# Mutating a minibinder against ribonuclease H

The target was ribonuclease H from Buchnera aphidicola subsp. Baizongia pistaciae.

Target sequence: MLKTIKIFSDGSCLGNPGPGGYSFIIQHLEYENISSSGFYLTTNNRMELMGIIVATESLKQPCCITISTDSQYVQKGILYWIKNWKTKGWKTSRKTYVKNVDLWLRLEKSLNLHQVTWKWIKSHSGNKKNEQCDHLARESAKFPTLKDFGYIL

Starting binder: MDEVFEKLLKDAEEVYEQYVKRVEELKREGSPDFEEKAKRVFKNYVFDIAYLAGLADIVRELSQ

Structure prediction before any mutation:
Amino acid sequence: MLKTIKIFSDGSCLGNPGPGGYSFIIQHLEYENISSSGFYLTTNNRMELMGIIVATESLKQPCCITISTDSQYVQKGILYWIKNWKTKGWKTSRKTYVKNVDLWLRLEKSLNLHQVTWKWIKSHSGNKKNEQCDHLARESAKFPTLKDFGYIL
Amino acid sequence: MDEVFEKLLKDAEEVYEQYVKRVEELKREGSPDFEEKAKRVFKNYVFDIAYLAGLADIVRELSQ
């Protein structure tokens, strides 16, 4: 029987591109793990992806996870874009890869062991955990400590 | 393709050099919270190196 895990995540960027941050909350039973990090130069879309990636990578065994995000970018990628990207080798042209391909591949890899259910949240809908993640991501963006090496590559 | 891997290697060398420099600065400060600050610096270093290693794997996969 797989553990049941809830993940809430959000990303933020001060300027776009600019300093950014992500945050996530992982809930299992009565336990809650909250994490956030800031990056010197990144984008909003990359931070929205990164939060989910880091949260799922932190799980040490296969789980049943429910991932909540208000990211339209993540939603569109998961629901509409990723199937076509995979059939075309992650390319938009013969020499150009999909934007943020490094993070999309990393996300897919991080989810592979798990049973994933997505919860698409509307921004400003009163979800307290989503609001907490938004706040923490914005605060982390003010105090960056990490580099987004895939953005400047 | 070798250019991308050379860049990633240079990035890793810079990450290590900044880590060493930051730890030396913390030692000179001599503050009573040195251990907590050093742990935080080390965690960031590990995050950066792991990120770079993951990028190298992705570049390798995309080259196939």

All structures and binding outcomes here came from computational prediction, and none was measured.

Trial 1. Asn44Asp+Ile58Ser changed the binder's second helix, where Asn44 had rested on target Leu146 and Ile58 on target Asp102. The pair was a predicted loss for binding. Asp44 added a hydrogen bond to target Thr145, but Ser58 only grazed target Leu105, and the salt bridge from binder Glu61 to target Lys109 disappeared. This trial alone could not apportion the loss.

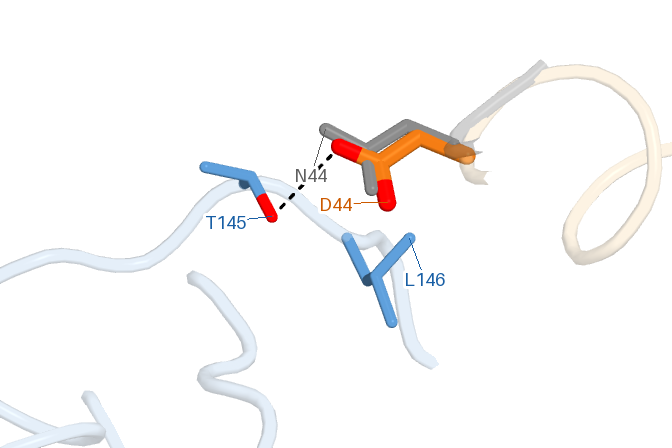
Asn44Asp is shown with the old side chain gray, the new one orange, and target Thr145 and Leu146 blue. In every panel, a dashed line is a polar contact in that particular model; a bond that most other predictions lack is treated as absent in the text.

Trial 2. Asp11Glu lengthened a first-helix side chain lying against target Phe149. Carrying it, the binder was slightly improved in predicted binding and became the parent sequence. Glu11 touched target Leu153 as well as Phe149, and binder Tyr51 gained a hydrogen bond to the backbone of target Gly150. With the charge unchanged, the extra reach probably helped.

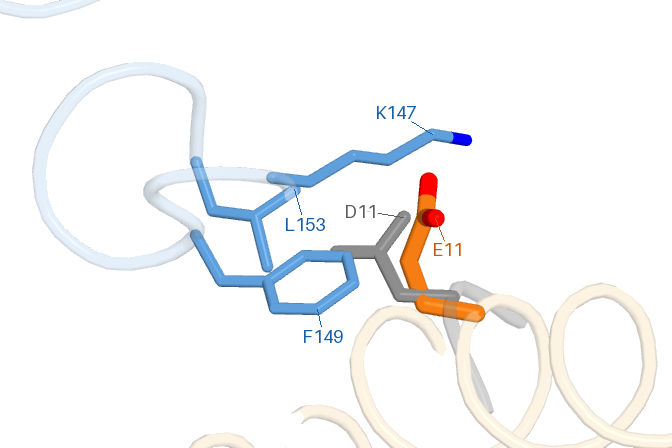
Asp11Glu is shown beside target Lys147, Phe149 and Leu153.

Trial 3. Lys7Met replaced a first-helix lysine that had just brushed target Leu153. The modelled interface was plausibly as stable as before, and the parent sequence stood. Met7 settled against Leu153, but this nonpolar contact apparently added little.

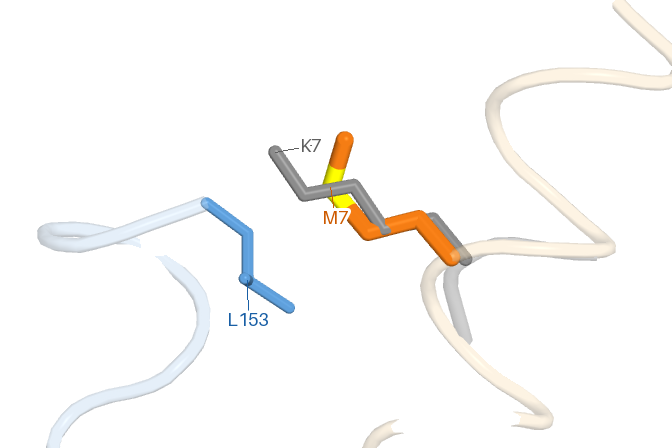
Lys7Met is shown beside target Leu153.

Trial 4. Leu62Val shortened a residue near the binder's C-terminus that had contacted target Tyr97 and Leu105. It was a predicted loss for binding. Val62 kept its contact and backbone hydrogen bond with Tyr97 but no longer reached Leu105, and binder Leu55 left target Asp102. Valine was probably too short to cover this hydrophobic patch.

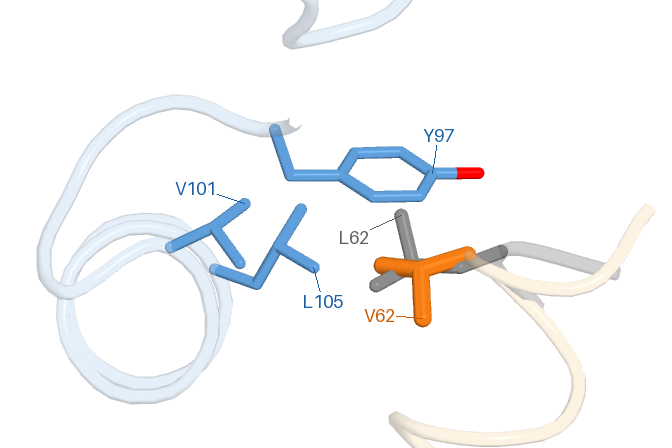
Leu62Val is shown with target Tyr97, Val101 and Leu105.

Trial 5. Leu52Phe enlarged a second-helix residue seated against target Phe149. Relative to the parent sequence, the binder was severely impaired in predicted binding. It could not be placed reliably, so its contacts offered no explanation. One possibility was that the rigid ring crowded the space around Phe149.

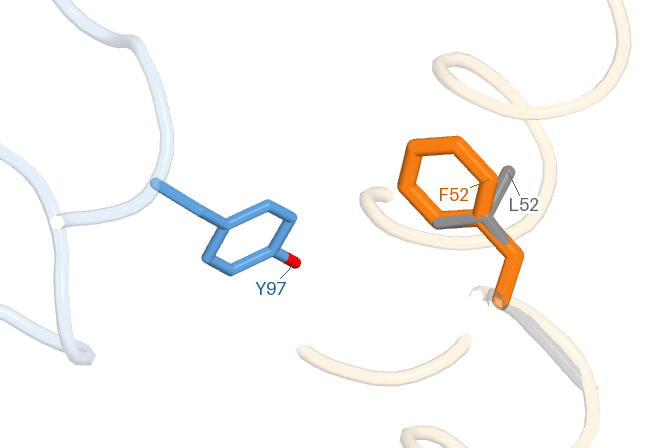
Leu52Phe is shown near target Tyr97, with the old binder laid onto the new pose.

Trial 6. Asn44Asp, now alone, put a carboxylate on the residue touching target Leu146. The modelled interface was plausibly more stable, and the mutation was carried forward. Asp44 kept that contact and hydrogen-bonded to target Thr145, probably benefiting from being a stronger acceptor than an amide. This pointed to Ile58Ser as the liability in trial 1.

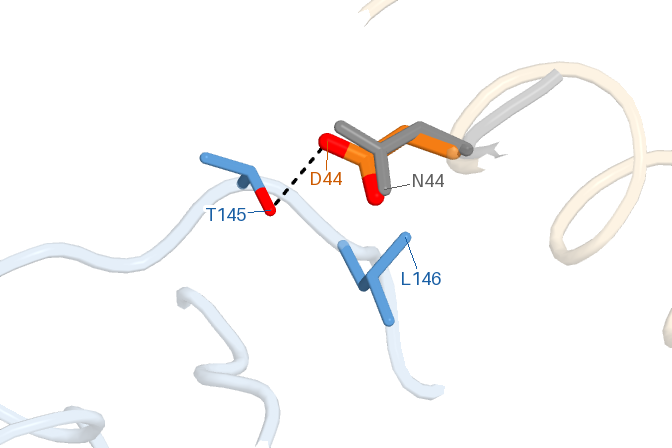
Asn44Asp is shown beside target Thr145 and Leu146.

Trial 7. Asp48Ser removed a charge from a second-helix residue that had touched target Phe149 and hydrogen-bonded to the backbone of target Lys147. It was a predicted gain for binding and entered the parent sequence. Ser48 kept only the Phe149 contact, while binder Arg40 gained a hydrogen bond to the backbone of target Ser36. A small neutral residue may have been easier to bury beside the ring, or may have relieved repulsion from target Asp148.

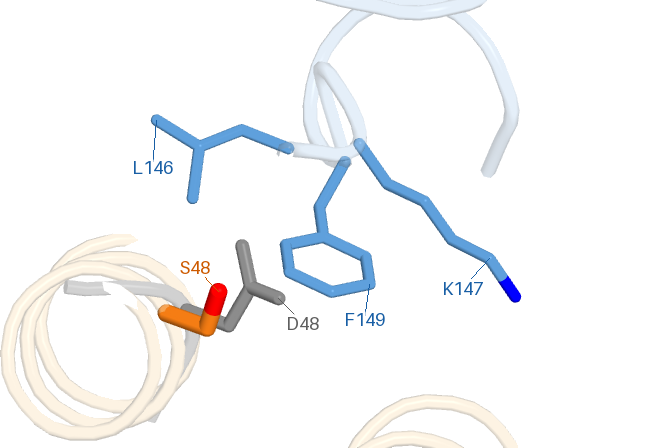
Asp48Ser is shown with target Leu146, Lys147 and Phe149.

Trial 8. Ile58Ser, now alone, trimmed the side chain resting on target Asp102. Carrying it, the binder was impaired in predicted binding. Ser58 made no lasting contact, and its binder neighbours loosened: Leu55 left Asp102, Glu61 lost its salt bridge, and Leu62 lost its backbone hydrogen bond to target Tyr97. A branched side chain probably helped seat this end of the helix.

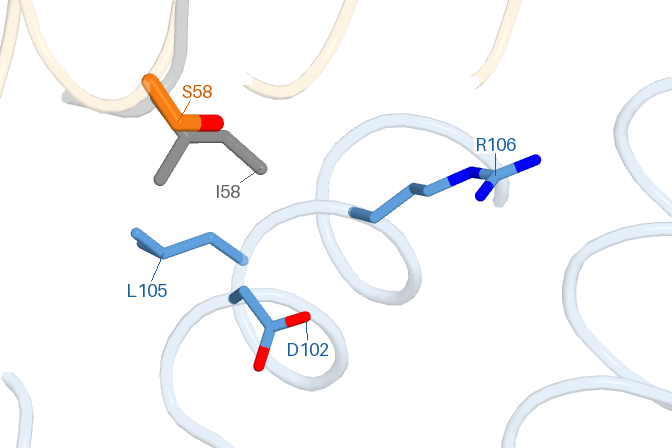
Ile58Ser is shown with target Asp102, Leu105 and Arg106.

Trial 9. Phe5Leu altered a first-helix residue with no persistent target contact. The modelled interface was plausibly as stable as before, and Phe5 stayed. Leu5 also remained clear of the target, which likely explained the result, although binder Leu8 now met target Leu153.

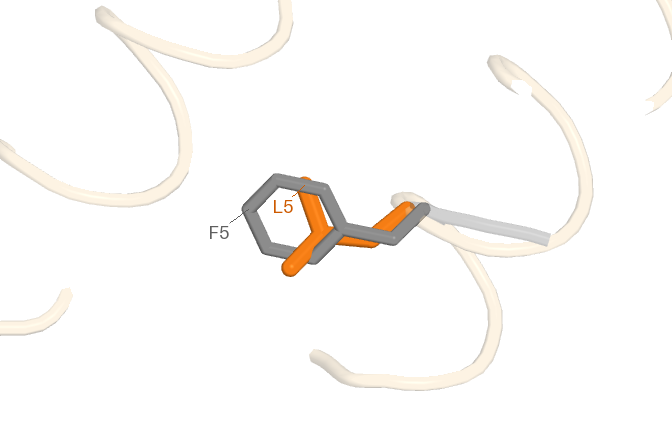
Phe5Leu is shown with no target residue near enough to draw.

Trial 10. Glu11Ile replaced a residue that touched target Phe149 and Leu153 and by now formed a salt bridge with target Lys147. It was predicted to be binding-neutral and was not kept. Ile11 retained the nonpolar contacts without the bridge, while binder Val15 left Phe149 and binder Arg40 lost its hydrogen bond. Greater hydrophobicity may have offset those losses.

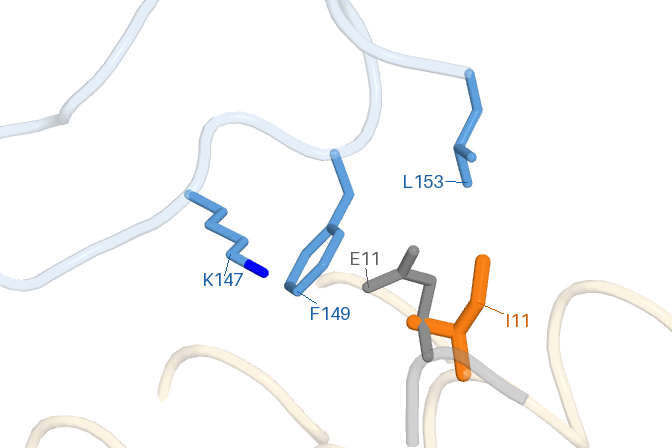
Glu11Ile is shown beside target Lys147, Phe149 and Leu153.

Trial 11. Asp44Phe+Ser48Phe placed rings where Asp44 had engaged target Thr145 and Leu146, and Ser48 target Phe149. The binder was greatly impaired in predicted binding, with no trustworthy pose. Crowding against this target loop or loss of the Thr145 hydrogen bond could have been responsible, but neither mutation was isolated.

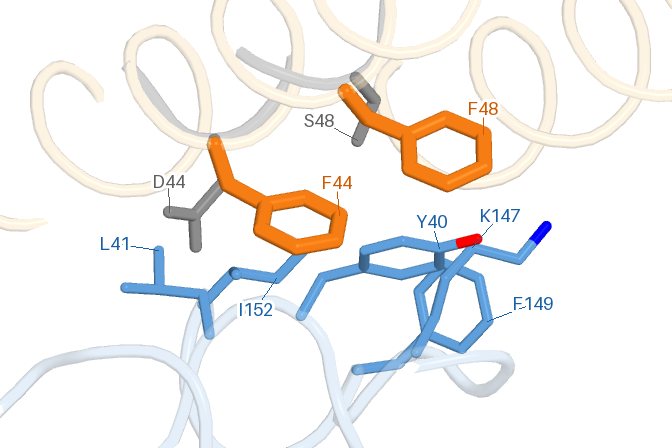
Asp44Phe+Ser48Phe is shown near target Tyr40, Leu41, Lys147, Phe149 and Ile152, with the old binder laid onto the new pose.

Trial 12. Arg40Gln changed the second-helix residue hydrogen-bonded to the backbone of target Ser36. The modelled interface was plausibly no more or less stable, and Arg40 stayed. Gln40 held no steady contact and binder Glu61 lost its salt bridge, while binder Glu14 formed one with target Lys147. These polar contacts seemed minor or interchangeable.

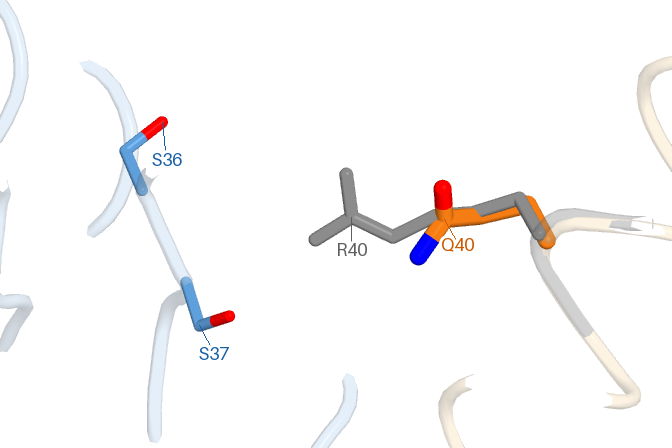
Arg40Gln is shown beside target Ser36 and Ser37.

Trial 13. Glu11Phe+Ile58Thr replaced the glutamate contacting target Lys147, Phe149 and Leu153, and the isoleucine on target Asp102. The pair was a slight predicted gain for binding, and both were carried forward. Phe11 lay against target Phe149, Ile152 and Leu153, and binder Val4 and Leu8 also met Leu153, though binder Ser48 left Phe149. Thr58, branched like isoleucine, kept the Asp102 contact. Either mutation could have supplied the gain.

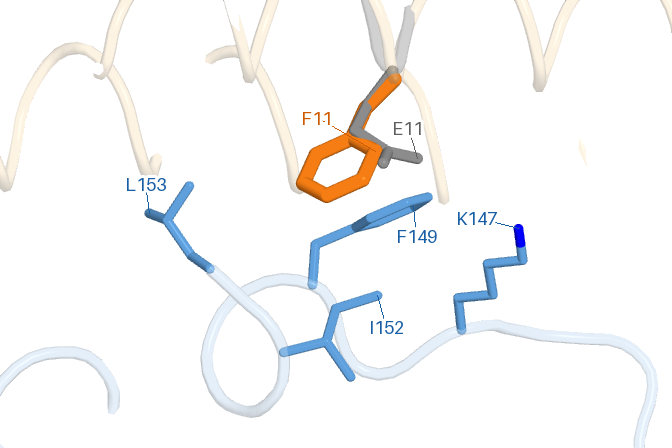
Glu11Phe is shown with target Lys147, Phe149, Ile152 and Leu153.

Trial 14. Leu62Phe enlarged the residue now covering target Tyr97, Val101 and Leu105. The binder was essentially unchanged in predicted binding, so the parent sequence stood. Phe62 covered the same patch without the backbone hydrogen bond to Tyr97, and several contacts shifted elsewhere. Taken with Leu62Val, this suggested that hydrophobic reach mattered more than that bond.

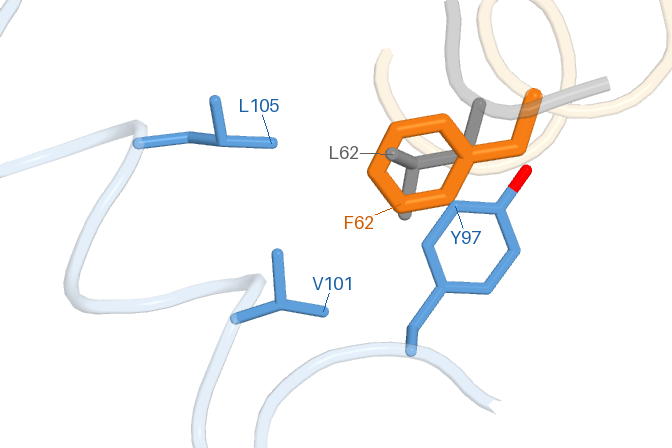
Leu62Phe is shown with target Tyr97, Val101 and Leu105.

Trial 15. Phe11Trp+Leu52Trp enlarged two residues that had both touched target Phe149. The modelled interface was plausibly far less stable, and the binder's placement was uncertain. Excess bulk at binder position 52 would fit the Leu52Phe result, but Trp11 could also have contributed.

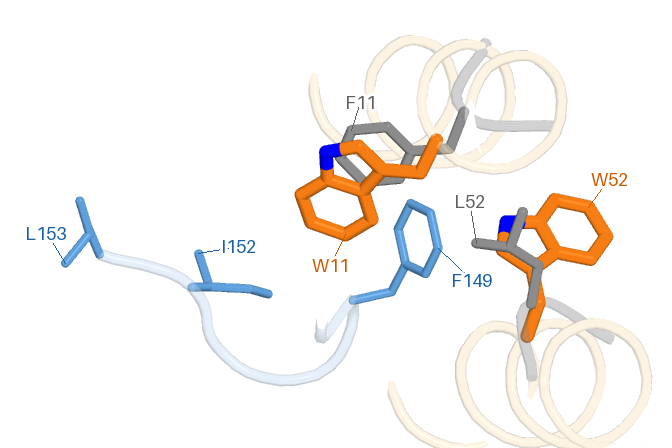
Phe11Trp+Leu52Trp is shown with target Phe149, Ile152 and Leu153.

Trial 16. Asp44Phe+Leu55His replaced the hydrogen-bond partner of target Thr145 and a leucine nestled against target Asp102, Phe149 and Gly150. The pair was a large predicted loss for binding, and no dependable pose emerged. Phe44, shared with trial 11, was suspect, though burying a polar histidine could also have been costly.

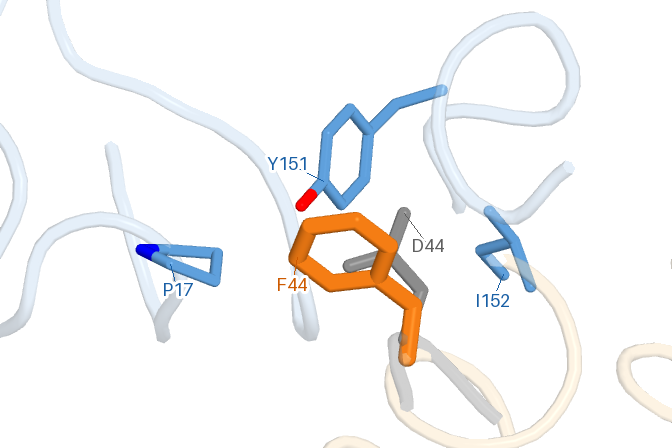
Asp44Phe is shown near target Pro17, Tyr151 and Ile152, with the old binder laid onto the new pose.

Trial 17. Phe11Glu returned glutamate to the position touching target Phe149, Ile152 and Leu153. The binder was about unchanged in predicted binding, and Phe11 stayed. Glu11 touched only Phe149, which binder Ser48 regained, while binder Val4, Lys7 and Leu8 left Leu153. The ring's broader packing therefore seemed to add little, hinting that Thr58 had contributed to the slight gain in trial 13.

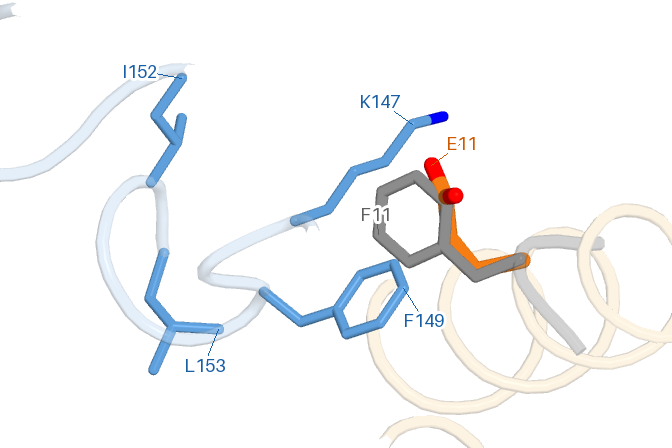
Phe11Glu is shown with target Lys147, Phe149, Ile152 and Leu153.

The best design came from trial 13. It carried Asp11Phe+Asn44Asp+Asp48Ser+Ile58Thr relative to the starting binder and was predicted to bind far better, with a confidently modelled interface.

Final binder: MDEVFEKLLKFAEEVYEQYVKRVEELKREGSPDFEEKAKRVFKDYVFSIAYLAGLADTVRELSQ

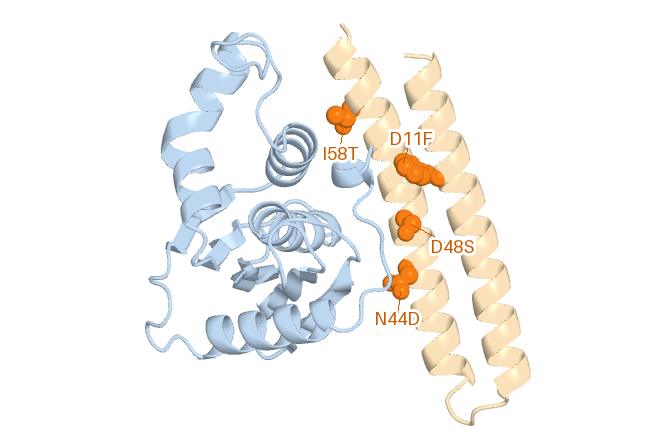
The final complex is shown with the target pale blue, the binder pale orange, and side chains that differ from the start as orange spheres.

The predictions favored a binder whose two helices both met the target's C-terminal loop around Phe149. The clearest gains came from aspartate at binder position 44, hydrogen-bonded to target Thr145, and small, neutral serine at 48. At binder position 11, glutamate slightly outdid aspartate, and isoleucine and phenylalanine served about as well as glutamate. Binder Phe47 lay on target Phe39, Val54 and Leu146, and binder Tyr51 hydrogen-bonded to target Arg46, Asp148 and Gly150. Both looked central, though neither was mutated.

Further along the binder's second helix, the predictions favored keeping leucine at 52 and probably at 55, branched threonine or isoleucine at 58 against target Asp102, and leucine or phenylalanine at 62 to reach target Leu105. They disfavored shrinking 58 to serine or 62 to valine. The largest predicted losses all involved new aromatic rings among binder positions 44, 48, 52 and 55, although only Leu52Phe showed that cost on its own.